# Mutating a minibinder against an aryl-sulfate sulfotransferase

The starting design is an 87-residue helical minibinder, modelled against an aryl-sulfate sulfotransferase from Alphaproteobacteria, possibly just one domain of it.

Target: METAALAPVLDRRPIKRSVTIAGHATSISLEPMFWQGLQALAQEQGRSLASLVAAIDRIRGDNGLPSAIRQVLYARASERSEKRFSALSPIEPGSPPDH

Starting binder: SSDEEDEDSPEGKFRRMYESLERNRKIYKDNADEILKAFKKGDKATYELLKKLGLSEKDIKLFFFLEGMFTEEQAELLIKNFKNLPN

Structure prediction before any mutation:
């Protein structure tokens, strides 16, 4: 069990780590929450963190790798939270407030 | 002037999540054990407890967004560590 999984979520300073992608080391800087989220997604998919990052790297297009990682984690977290929240409180008629 | 009004962007959502955590830090710290117990019961219990503790609906949505980043086991550990948040 890695102690990095216990890092405070409020720590917003990026942590730079080297990840091997397609046989070469790639340096990635991400806030602790995103490293934990990558670990969670990799575990959920039954794959290594490096394998997951390599998959994201292949689909990122012109986006930088950290930005692509954040987009993937956002989409996952957003979908999961919206599904859970919708089951608890139906959307009010009209529209929910933006703020 | 700030960044674009981009509530639906990844960066904007994560910023609001961080702000929500900071805004409600004392509530999370003081009630970590109760929140963990509600989390283990399910999403409805968690929602109702957070509402009772004074979180706005928007803050509760951001809590579920934070949960959505993690496995259930990681989320439990995160919630357990709320009691270690700074004052």
């Amino acid at each position: 069990m890695e102690t990095a999984a216990l890092a405070p979520v409020l720590d917003r300073r990026p942590i730079k780590r080297s990840v091997t992608i397609a046989g070469h080391a790639t340096s990635i800087s991400l806030e602790p929450m995103f490293w934990q989220g990558l670990q969670a997604l990799a575990q959920e998919q039954g794959r290594s963190l490096a394998s997951l990052v390599a998959a994201i790297d292949r689909i990122r297009g012109d986006n930088g790798l950290p930005s692509a990682i954040r987009q993937v984690l956002y989409a996952r977290a957003s979908e999961r939270s919206e599904k859970r929240f919708s089951a608890l409180s139906p959307i009010e008629p009209g529209s929910p407030p933006d703020h | 002037s700030s960044d674009e009004e981009d509530e639906d962007s990844p960066e904007g959502k994560f910023r609001r999540m961080y702000e929500s955590l900071e805004r409600n830090r004392k509530i999370y710290k003081d009630n970590a054990d109760e929140i963990l117990k509600a989390f283990k019961k399910g999403d409805k219990a968690t929602y109702e407890l957070l509402k009772k503790l004074g979180l706005s609906e928007k803050d509760i949505k951001l809590f579920f967004f934070l949960e959505g980043m993690f496995t259930e086991e990681q989320a439990e550990l995160l919630i357990k560590n709320f009691k270690n948040l700074p004052n």

The binder's second helix lies against the target's Leu10, Met33 and Tyr74. Its third meets Arg84, Phe85 and Leu88, while its fourth runs along the target helix bearing Arg76 and Arg80. Every structure and binding change here is a computational prediction, unconfirmed by measurement. Mutations are always in the binder, and each trial builds on the current lead, initially the starting design.

1. What do E57S and T71R do? Glu57 rests on the target's Phe85, and Thr71 on its Ala40. Computed binding goes down. Arg71 hydrogen-bonds to the target's Gln43, but Ser57 has no lasting contact. The new bond may not repay the lost packing.

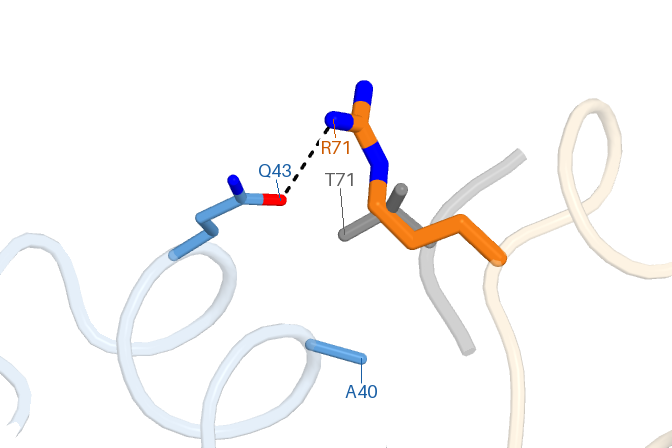
T71R near the target's Ala40 and Gln43, with the old side chain gray, the new one orange and target residues blue. In every panel, a dashed line is a polar contact in that particular model; a bond that most other predictions lack is treated as absent in the text.

2. How do E22V and F65K fare? Glu22 has no regular partner, while Phe65 lies on the target's Tyr74, Ala77 and Ser78. The pair comes out behind in the prediction. Val22 stays uninvolved. Lys65 keeps those neighbors and hydrogen-bonds to Tyr74, but the binder's Pro10 and Phe14 lose that tyrosine. The patch probably prefers a ring to a charge.

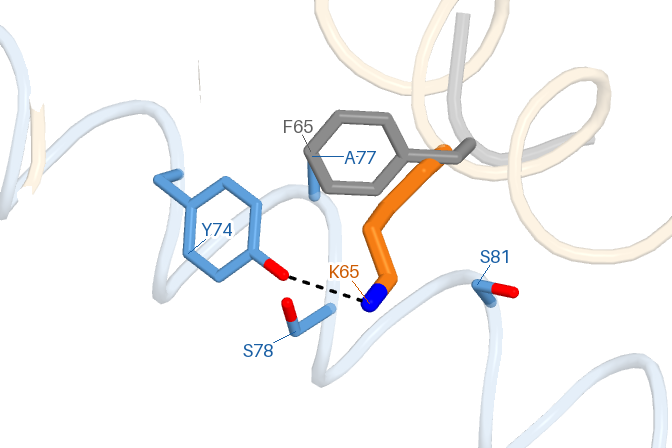
F65K with the target's Tyr74, Ala77, Ser78 and Ser81.

3. What about M69G with T71K? Met69 nestles among the target's Met33, Phe34, Leu73 and Ala77, its backbone bonded to Arg76, and Thr71 touches Ala40. Computed binding drops sharply, and no reliable pose emerges. Glycine plausibly leaves a hydrophobic hollow empty, though Lys71 may contribute.

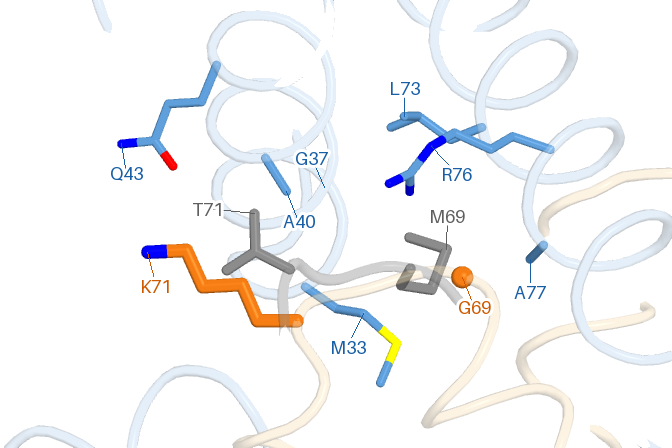
M69G and T71K with the target's Met33, Ala40, Leu73 and Ala77.

4. Do M17E and E67D matter? Met17 touches the target's Met33, and Glu67 forms a salt bridge with its Arg84. The variant is inferior by the score. Both contacts survive, and the binder's Glu11 even gains a bridge to the target's Arg70, so the contacts offer no clear explanation. A charge beside greasy Met33 may be costly.

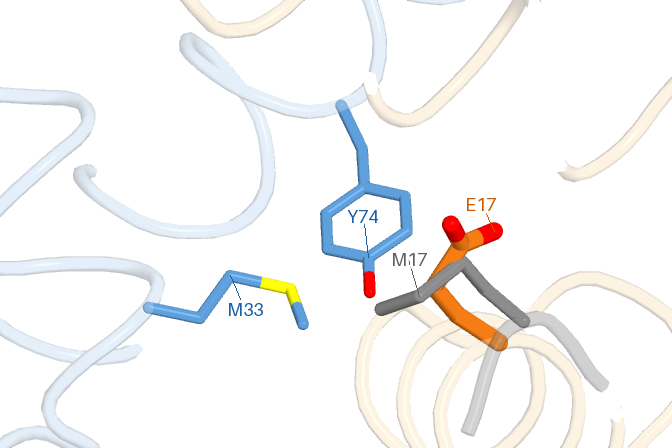
M17E with the target's Met33 and Tyr74.

5. What follows from Y18H and L21E? Tyr18 leans on the target's Arg12 and Met33, and Leu21 on its Leu10. The design falls far behind in the prediction, with its placement uncertain. Both replacements are more polar, which likely suits this largely hydrophobic patch poorly.

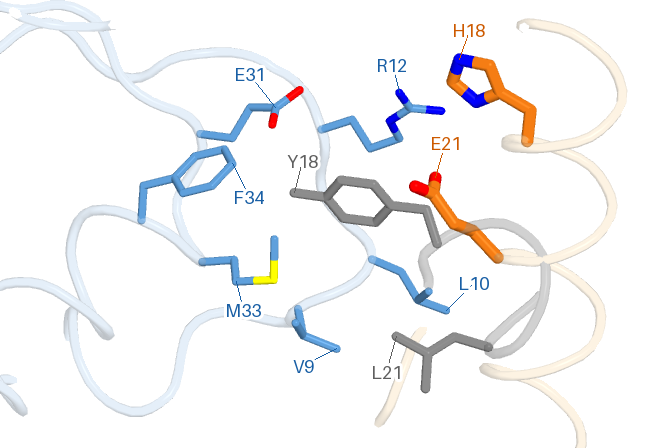
Y18H and L21E, laid onto the earlier pose, near the target's Leu10, Arg12 and Met33.

6. And Y18P with K44R? Tyr18 covers the target's Arg12 and Met33, while Lys44 touches its Leu88. Computed binding goes down steeply, leaving no trustworthy pose. Proline removes the ring and tends to disrupt helices, making it a likelier cause than the conservative arginine.

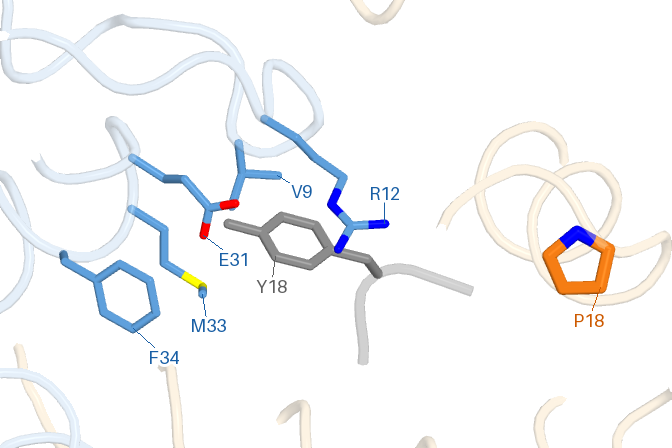
Y18P, laid onto the earlier pose, near the target's Arg12 and Met33.

7. Where do Y18E and D43P lead? Tyr18 sits on the target's Arg12 and Met33, and Asp43 touches its Leu88 and bridges to Arg84. The pair is inferior by the score. Glu18 keeps only Arg12, and Pro43 touches Arg84 without a salt bridge. Either loss could matter.

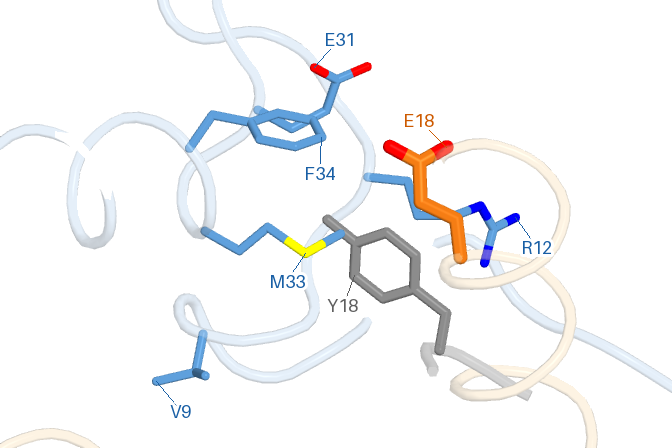
Y18E with the target's Arg12, Glu31 and Met33.

8. What happens with L66F and L77E? Leu66 just grazes the target's Met33, and Leu77 has no consistent partner. Computed binding goes up, and this becomes the current lead. Phe66 settles against the target's Val9 and Met33, while Glu77 stays off the interface. The larger ring probably fills spare hydrophobic space, though neither mutation is tested alone.

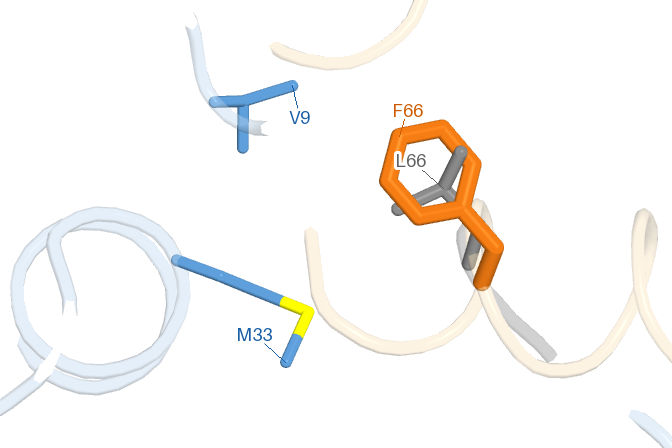
L66F with the target's Val9 and Met33.

9. How about D8E and G68L? Asp8 brushes the target's Tyr74, and Gly68's backbone hydrogen-bonds to its Arg80. The variant is far inferior by the score. Glu8 changes little. Leu68 presses on the target's Arg80, Ser81 and Arg84, but the hydrogen bond disappears, as do contacts with its Leu10, Gly37 and Ala40. The added bulk seems to wedge the partners apart.

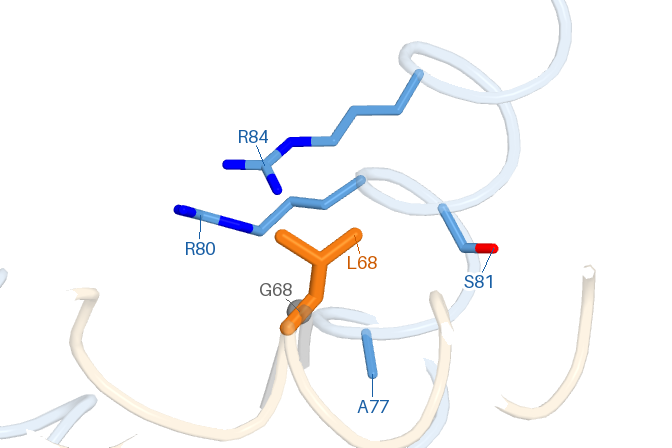
G68L with the target's Ala77, Arg80, Ser81 and Arg84.

10. What comes of P10R and Y18K? Pro10 rests on the target's Gln71 and Tyr74. In the current lead, Tyr18 hydrogen-bonds to the target's Glu31 besides touching Arg12 and Met33. Computed binding falls heavily, and the pose is unresolved. Flexible, charged chains may be poor substitutes for these rings.

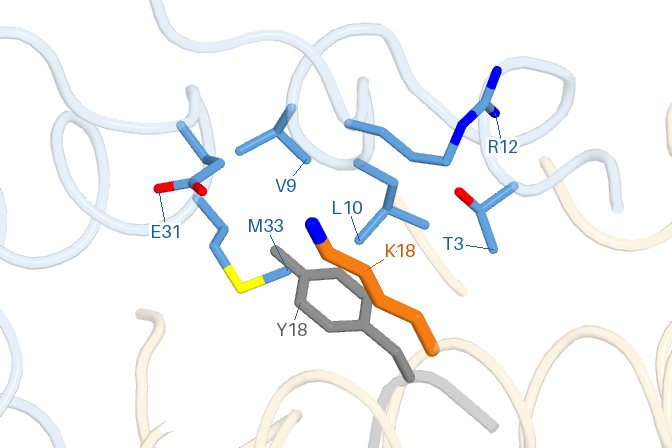
Y18K with the target's Arg12, Glu31 and Met33.

11. What do E57R and F65V change? Glu57 meets the target's Phe85, and Phe65 spans its Tyr74, Ala77 and Ser78. They come out far behind in the prediction, without a dependable pose. Valine may be too short for the patch, but the charge reversal at 57 could also hurt.

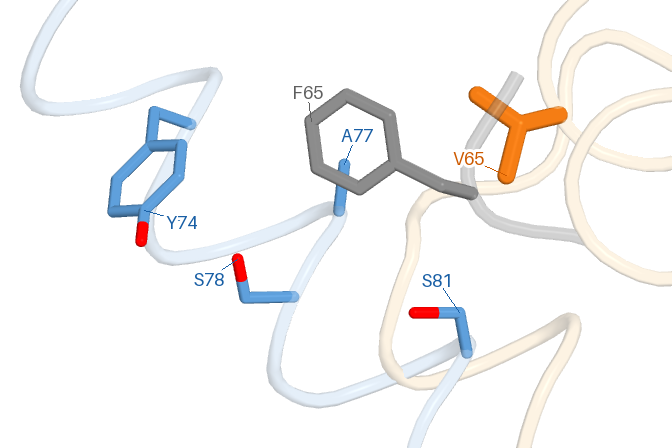
F65V, laid onto the earlier pose, near the target's Tyr74, Ala77 and Ser78.

12. How do E67M and L78I perform? Glu67 bridges to the target's Arg84, and Leu78 touches its Val9. The pair is superior by the score and joins the current lead. Met67 only skims Arg84, while Ile78 keeps Val9. The contacts don't explain the gain, but this salt bridge appears dispensable.

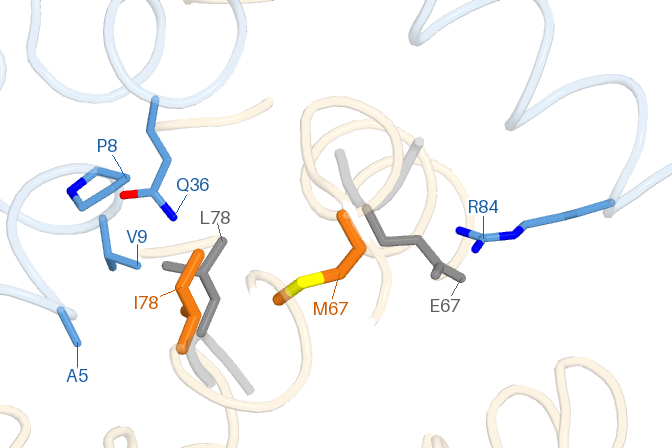
L78I and E67M with the target's Val9, Gln36 and Arg84.

13. What about Y47L and Q74L? Tyr47 lies on the target's Phe85 and Leu88, and the binder's Gln74 on the target's Gln36 and Ala40. Computed binding goes down greatly, and no convincing pose forms. Leucine may lack tyrosine's reach or glutamine's polarity.

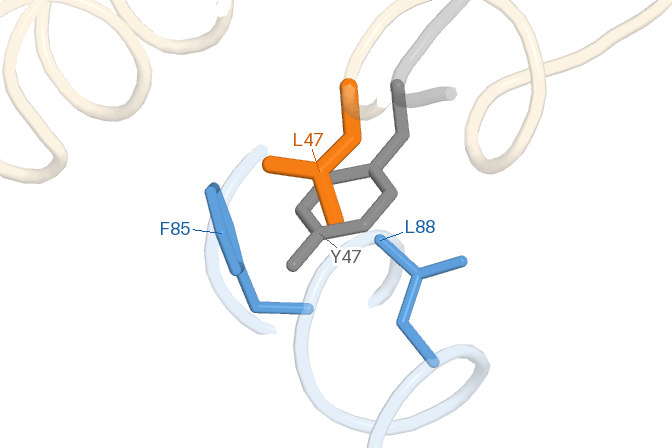
Y47L with the target's Phe85 and Leu88.

14. And if Q74L comes with K13Y? The binder's Gln74 touches the target's Gln36 and Ala40, and Lys13 touches the target's Tyr74. This design lands far behind in the prediction. Tyr13 keeps its partner, but Leu74 loses Ala40. Shared by both setbacks, Q74L looks the likelier cause.

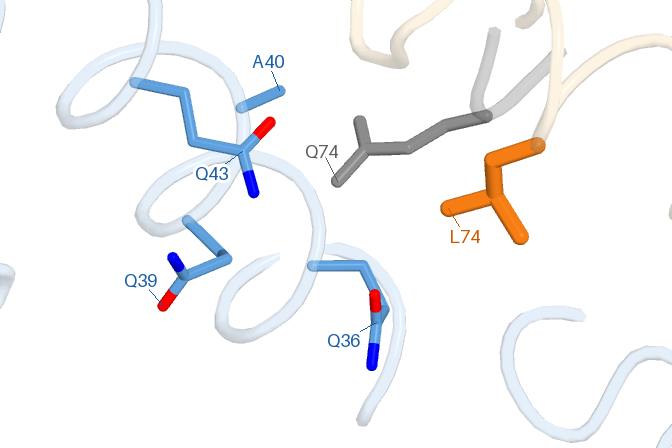
Q74L with the target's Gln36, Gln39, Ala40 and Gln43.

15. What results from Y18L and I78L? Tyr18 contacts the target's Arg12 and Met33, and Ile78 its Val9. The variant is much inferior by the score. Leu18 loses Met33, and Leu78 only brushes the target's Leu6 and Val9. Hydrophobicity alone seems insufficient at 18, although the reversion at 78 may share the blame.

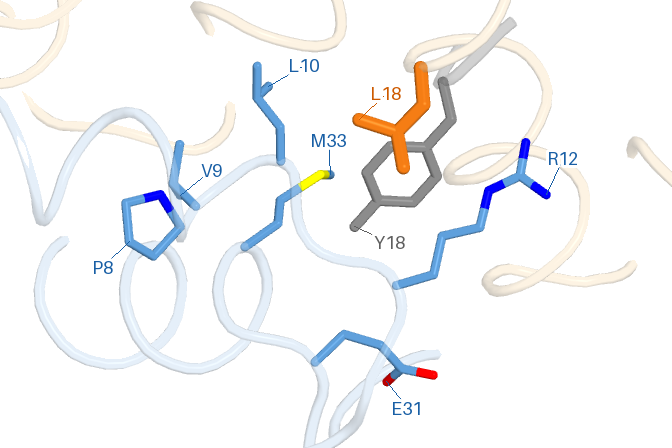
Y18L with the target's Leu10, Arg12 and Met33.

16. What do D43P and P86D bring? Asp43 bridges to the target's Arg84, and Pro86 has no stable contact. Computed binding is about level, so the current lead stays. Pro43 trades the bridge for packing on the target's Arg84 and Leu88, and Asp86 stays clear. This suggests Y18E drove the loss in trial 7, though the background differs.

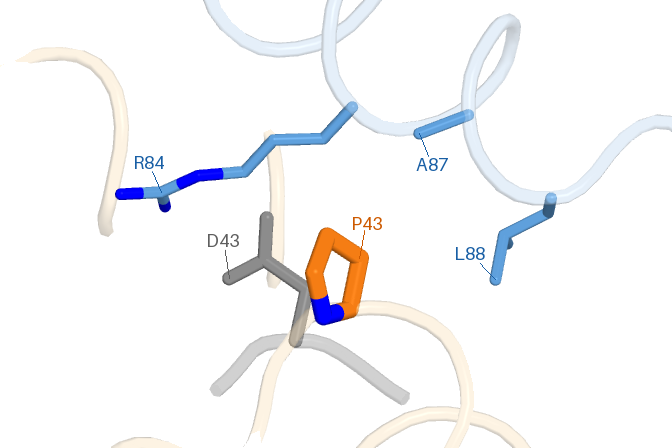
D43P with the target's Arg84, Ala87 and Leu88.

17. Where do K58E and F63Y leave things? Neither Lys58 nor Phe63 holds a contact with the target. The pair comes out ahead in the prediction and is kept. Neither new residue engages the target, but the binder's Gln74 gains a hydrogen bond to the backbone of the target's Gln36. Any benefit is presumably indirect.

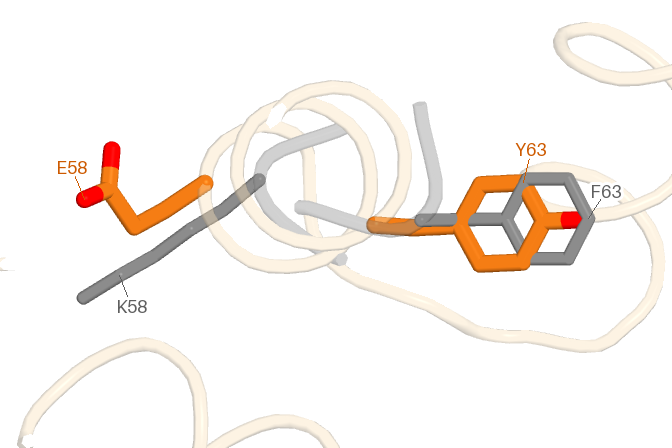
K58E and F63Y, with no target residue near enough to draw.

The best design carries K58E, F63Y, L66F, E67M, L77E and L78I. It comes out far ahead of the start in the prediction, with a confidently modelled interface.

Final binder: SSDEEDEDSPEGKFRRMYESLERNRKIYKDNADEILKAFKKGDKATYELLKKLGLSEEDIKLYFFFMGMFTEEQAEEIIKNFKNLPN

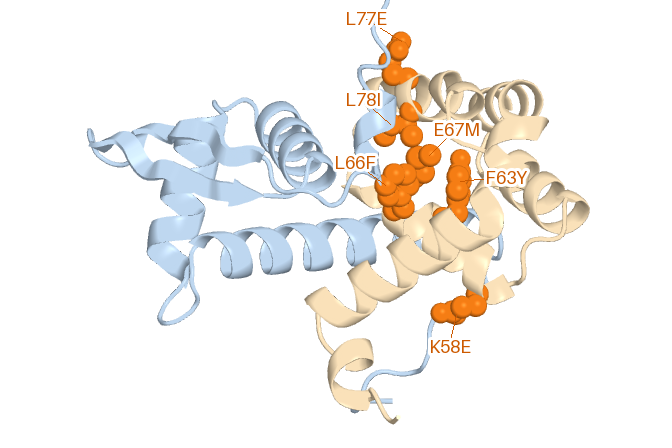
The final complex, with the target pale blue, the binder pale orange and the changed side chains as orange spheres.

So what does this target want? Mutations came in pairs, so each preference is an inference. The predictions favor broad hydrophobic cover: binder Tyr18 and Met69 on the target's Met33, Phe65 on its Tyr74, and probably Tyr47 on its Phe85 and Leu88. Near the target's Val9 and Leu10, they favor leucine at binder position 21, phenylalanine at 66 and isoleucine at 78.

They also favor glycine at 68, leaving room for binder residues 68 to 70 to make backbone hydrogen bonds with the target's Arg76 and Arg80, and glutamine at 74, beside its Gln36. Salt bridges to the target's Arg84 look negotiable. The predictions argue against shrinking the aromatic anchors, putting charge on hydrophobic patches and crowding that backbone.